# Mutating a nanobody against a Vibrio ishigakensis antitoxin domain protein

The target is the antitoxin Xre/MbcA/ParS-like toxin-binding domain-containing protein from Vibrio ishigakensis.

Target sequence: MQSQLDKSIQILSTWGANASQVEAILTSEFIQSELETRTKHIIAIQECLELLFSEQKRRVEFMAKKNKSALFPTKKPLEIISSGSLHDLEEVHAKVRSMVCI

Starting nanobody, numbered sequentially along the chain: QVQLQESGGGLVQPGGSLRLSCAASGFAFSVTNMGWFRQAPGKEREFVAASFASDGSTNYADSVKGRFTISTDNAKNTVYLQMNSLNSGDTAVYYCAARSVLSRRRNFAENIQYWGQGTQVTVSS

All structures and binding outcomes here come from computation rather than measurement.

## Design 1: L102P

In the binder's CDR3 loop, L102 rests against target residues L5, I9, E23 and L26, and its backbone hydrogen-bonds to S28. Against the starting nanobody, L102P is predicted to win on binding by a wide margin, and it becomes the working design.

The proline trades target L5 for V22, keeps the other contacts and adds a backbone-to-backbone hydrogen bond with S28. Binder S54 now meets target A19, while binder V101 leaves target E23. Proline restricts backbone rotation, so it may hold the loop in a shape that pairs well with the target's main chain.

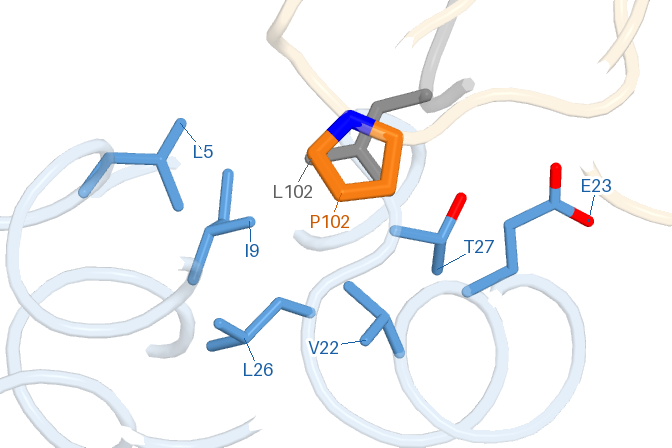
L102P, with the old side chain in gray, the new one in orange, and target residues including I9, V22, E23 and L26 in blue. In every panel, a dashed line is a polar contact in that particular model; the discussion ignores those that don't recur across predictions.

## Design 2: P102T and Y114T

Threonine replaces both that proline and CDR3's Y114, which hydrogen-bonds to target D6. The pair is computed to be strongly unfavorable for binding and is dropped.

T102 keeps the bonds to target S28 but loses V22 and E23, and T114 has no stable partner. A new salt bridge from binder R105 to target E23 evidently cannot compensate. Either a looser loop or the missing D6 bond could be responsible.

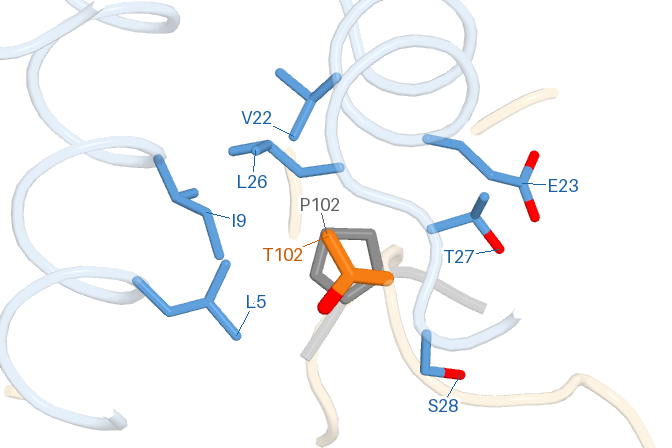
P102T beside target residues including I9, V22, E23, L26 and S28.

## Design 3: A53P

Binder A53, in CDR2, only grazes target A19. With A53P, the complex is expected to form more readily, so the mutation joins the working design.

P53 sits firmly against A19, whose methyl group suits a compact nonpolar ring. CDR3 adjusts too: R104 meets target E23, and a backbone hydrogen bond from P102 moves from target S28 to T27. Closer packing and a stiffer CDR2 may both contribute.

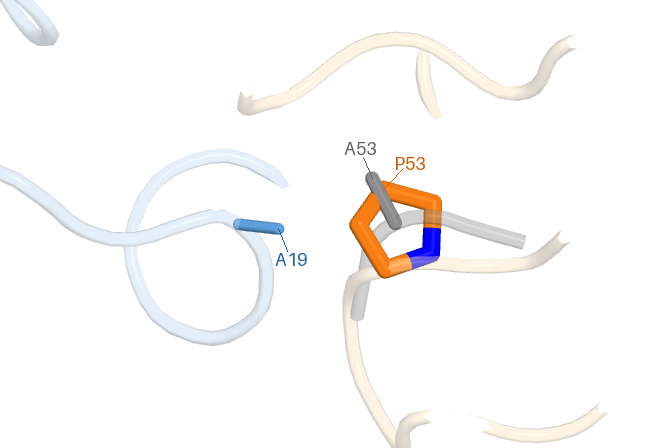
A53P next to target A19.

## Design 4: R106T and Q113V

Both residues belong to CDR3, where R106 brushes target E23 and Q113 brushes target Q2. The variant's predicted affinity is far lower than that of the working design, and neither mutation is kept.

T106 lightly touches target S28, and V113 packs against Q2. Binder V101 also gains contact with target T27, and binder R104 a backbone hydrogen bond to E23. These added contacts do not explain the loss, and the two mutations' effects cannot be separated.

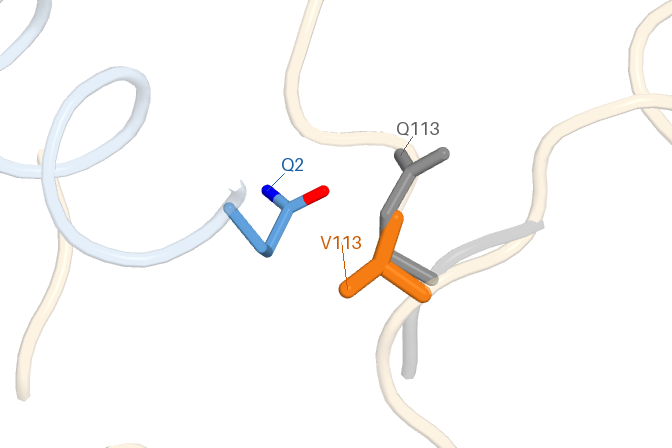
Q113V next to target Q2.

## Design 5: Q113K

Binder Q113, with its faint contact to target Q2, now changes alone, to lysine. Modelled binding trails the working design's by a long way, so glutamine stays.

K113 presses on Q2, and binder R104 gains a salt bridge to target E23. However, binder A28 and S100 lose their hydrogen bonds to target Q10 and D6, and binder P53 leaves target A19. The longer, charged side chain may shift the whole nanobody, buying a local contact at the cost of distant ones.

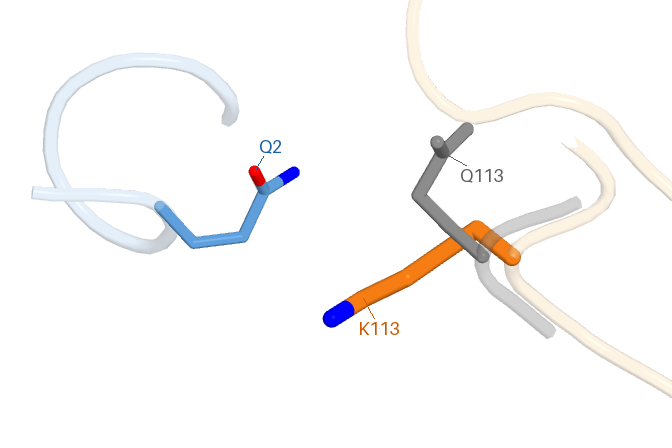
Q113K next to target Q2.

## Design 6: S54Q and S103A

CDR2's S54 touches target A19 and hydrogen-bonds to E23, while CDR3's S103 hydrogen-bonds to target S28 and E29. Against the working design, the pair is predicted to win on binding, and both mutations are carried forward.

Q54 lies across target A19, S20 and E23, whereas A103 only skims the surface. Its neighbors R104 and R105 gain packing and a backbone hydrogen bond, respectively, with target E29, and binder Q113 settles against target Q2. These gains may outweigh the lost serine hydrogen bonds, though this design alone cannot credit either mutation.

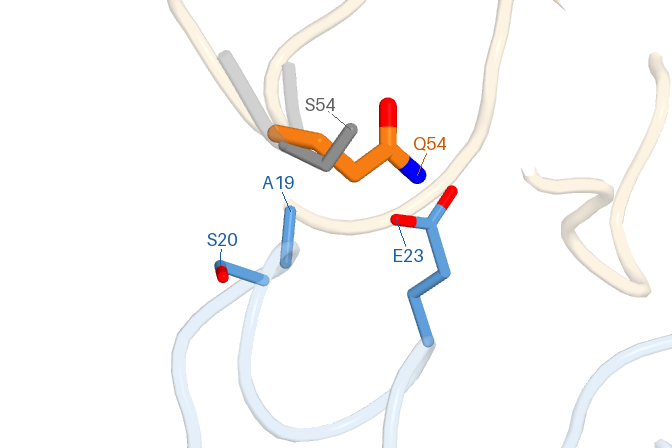
S54Q with target A19, S20 and E23.

## Design 7: A28P

In CDR1, A28 lies against target I9 and Q10. A28P is computed to be roughly neutral for binding, and the working design keeps alanine.

Proline preserves both contacts and also reaches target S13. This stretch of target helix seems to accept either small nonpolar residue, with little to gain from the extra contact.

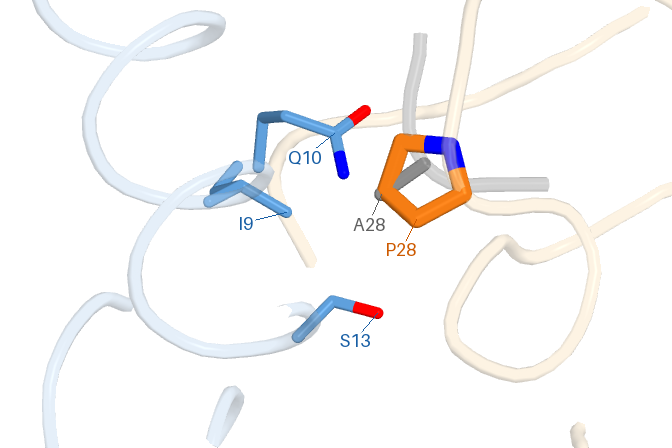
A28P with target I9, Q10 and S13.

## Design 8: A28R and V101P

Binder A28, beside target I9 and Q10, becomes arginine, and CDR3's V101, which contacts target L5 and S28, becomes proline. The complex is expected to form far less readily, and both mutations are discarded.

The variant cannot be placed reliably on the target, so there are no new contacts to read. Arginine may be too bulky, or a proline directly before P102 may bend CDR3 unfavorably.

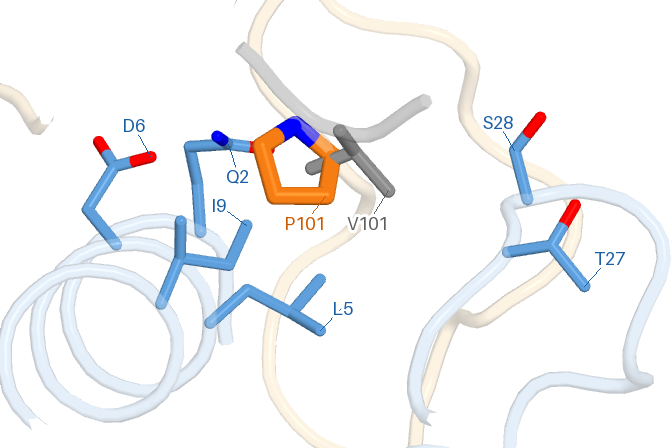
V101P, superimposed on the working design's pose, with target residues including L5, D6, T27 and S28.

## Design 9: A103D

CDR3's A103 makes glancing contact with target E23, T27, S28 and E29. The A103D variant's predicted affinity is lower than the working design's, so alanine remains.

D103 hydrogen-bonds to S28 but brings its negative charge close to that of E23. Binder P102 gains packing on target I9 and L26 while losing its backbone bonds to T27 and S28, and binder V101 leaves target L5. Charge repulsion plausibly pushes the loop out of register.

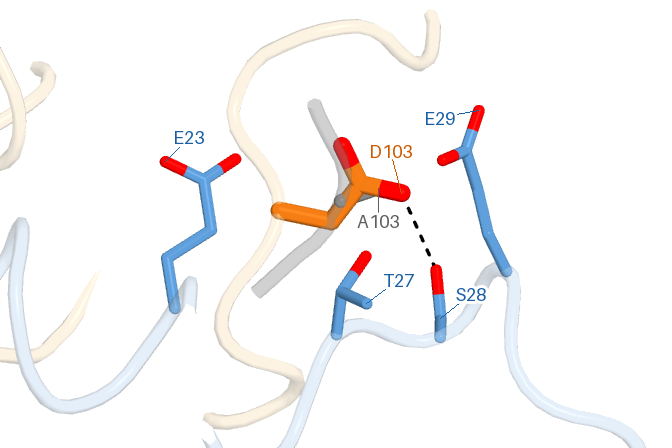
A103D with target E23, T27, S28 and E29.

## Design 10: P102Y and R104L

Binder P102 contacts target V22 and E23 and bonds through its backbone to T27 and S28. Nearby in CDR3, R104 lies against target E23 and E29, with a backbone bond to the latter. Modelled binding of the double mutant falls far behind the working design's, and it is set aside.

No dependable binding arrangement emerges. Tyrosine adds bulk and removes proline's constraint, while leucine removes a positive charge beside acidic residues. Either could be costly.

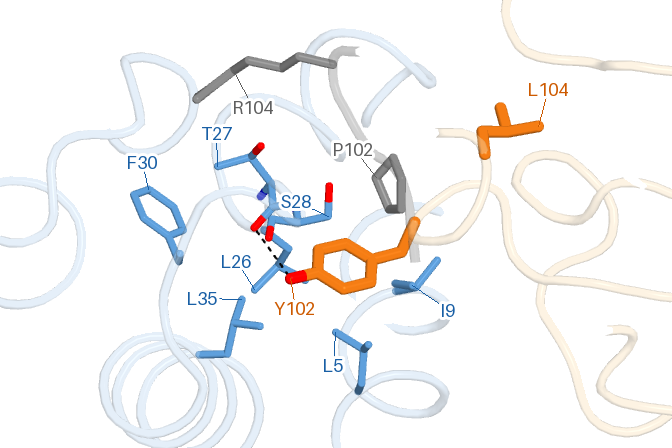
P102Y and R104L with target residues including L5, I9, L26 and F30.

## Design 11: P53S

CDR2's P53, seated against target A19, becomes serine. Against the working design, P53S is predicted to lose heavily on binding, so proline stays.

The nanobody's position becomes uncertain. Serine is more flexible and more polar than proline, so it probably offers less support to the loop and a poorer surface for A19.

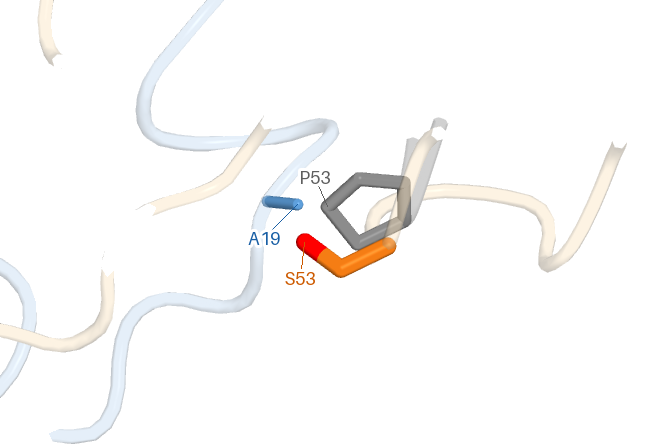
P53S, superimposed on the working design's pose, near target A19.

## Design 12: Q54S

Binder Q54, which spans target A19, S20 and E23, reverts to serine. Q54S is computed to be unfavorable for binding and is not adopted.

Serine still touches A19 and S20, but hydrogen-bonds to E23 instead of packing against it. Because binder A103 is unchanged, this isolates a benefit from glutamine. Its broader contact may be worth more than a hydrogen bond that must compete with water.

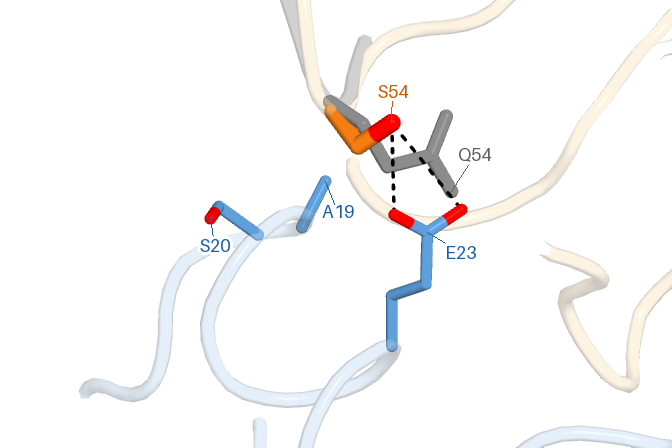
Q54S with target A19, S20 and E23.

## Design 13: S100T and V101K

In CDR3, S100 hydrogen-bonds to target Q2 and D6, and V101 rests on target L5 and S28. With both mutations, the complex is expected to form much less readily, and the working design stands.

The calculation yields no trustworthy placement. Threonine's extra methyl group could disturb the hydrogen bonds, or lysine's charge could be ill suited to the nonpolar L5.

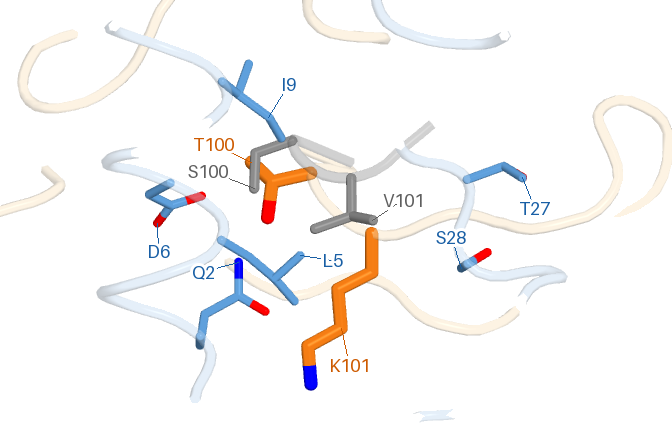
S100T and V101K, superimposed on the working design's pose, with target residues including Q2, L5, D6 and S28.

## Design 14: P53L

Leucine now replaces binder P53 opposite target A19. Predicted affinity is far below the working design's, and the mutation is rejected.

The bound geometry is again unresolved. Proline improves on alanine here, while serine and leucine both fare badly, so nonpolar character alone seems insufficient. The position probably also rewards compactness and a constrained backbone.

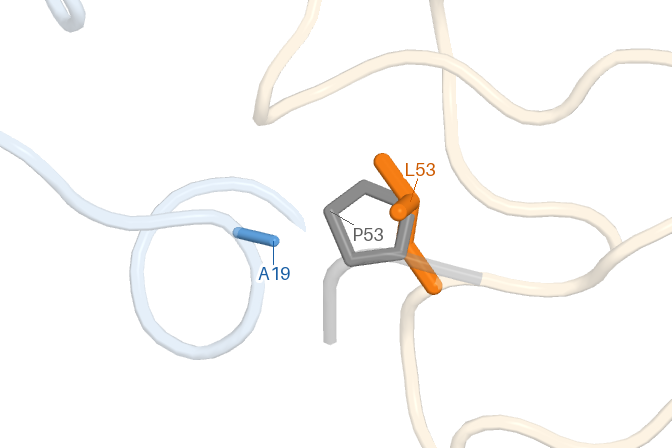
P53L, superimposed on the working design's pose, near target A19.

## Design 15: V31T

CDR1's V31 nestles against target N18, A19 and V22. Modelled binding by V31T lags far behind that of the working design, which retains valine.

The variant has no well-defined position on the target. Threonine is nearly valine's shape, with a hydroxyl replacing a methyl, so the likely problem is a polar group facing the nonpolar A19 and V22.

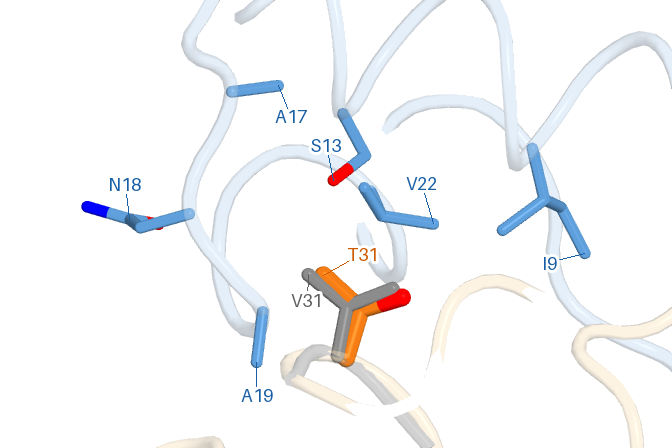
V31T, superimposed on the working design's pose, with target residues including N18, A19 and V22.

## Design 16: F27L

F27, in CDR1, scarcely reaches target Q10. Against the working design, F27L is predicted to roughly tie on binding, and it is not carried forward.

Leucine makes the same slight contact, which suggests that the aromatic ring contributes little to the interface.

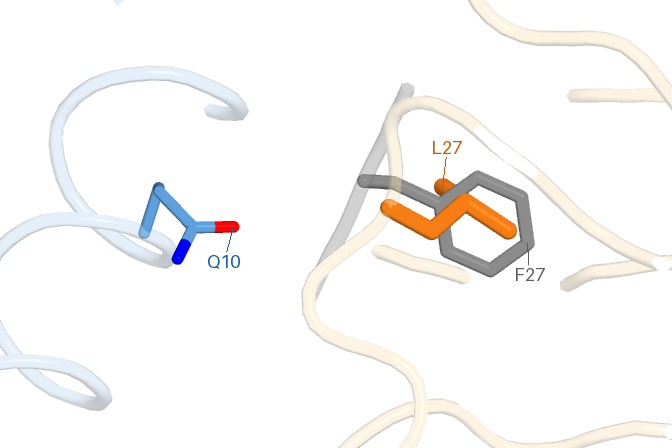
F27L next to target Q10.

## The resulting nanobody

The best design overall is design 6, which carries A53P, S54Q, L102P and S103A. It is predicted to bind far better than the starting nanobody, and its interface is modelled with confidence.

Final sequence: QVQLQESGGGLVQPGGSLRLSCAASGFAFSVTNMGWFRQAPGKEREFVAASFPQDGSTNYADSVKGRFTISTDNAKNTVYLQMNSLNSGDTAVYYCAARSVPARRRNFAENIQYWGQGTQVTVSS

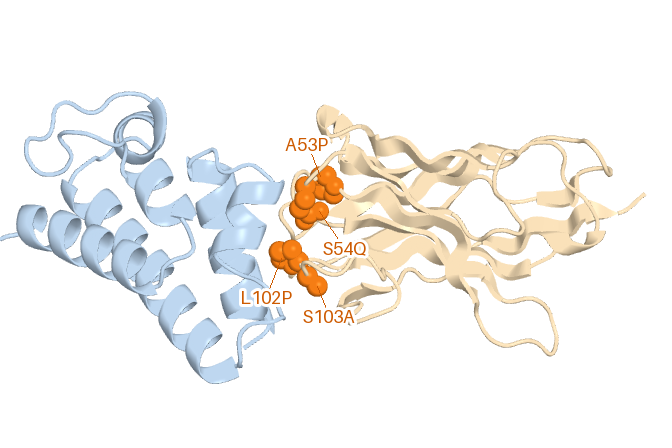
The final complex, with the target in pale blue, the binder in pale orange and the side chains that differ from the start as orange spheres.

## What this target wants from a binder

Along the target's helical surface, the predictions favor compact nonpolar binder residues: alanine or proline at 28 against I9 and Q10, valine at 31 against A19 and V22, and proline at 53 against A19. At binder position 54 they prefer glutamine, long enough to lie across target A19, S20 and E23.

In CDR3 they favor proline at 102, with its backbone bonded to the target loop at T27 and S28, flanked by valine at 101 and a small, uncharged residue at 103. The favored model also has binder S100 and Y114 hydrogen-bonding to target D6, binder N111 to target S28, and binder Q113 resting on target Q2. Binder R104 and R105 face the target's acidic patch at E23 and E29. Several of these roles rest on the modelled contacts, without a single mutation to test them.

The predictions argue against a polar side chain at binder position 31 or 53, extra bulk at 53, a negative charge at 103 and lysine at 113. They also caution against accepting a new local contact when it disturbs the rest of the interface.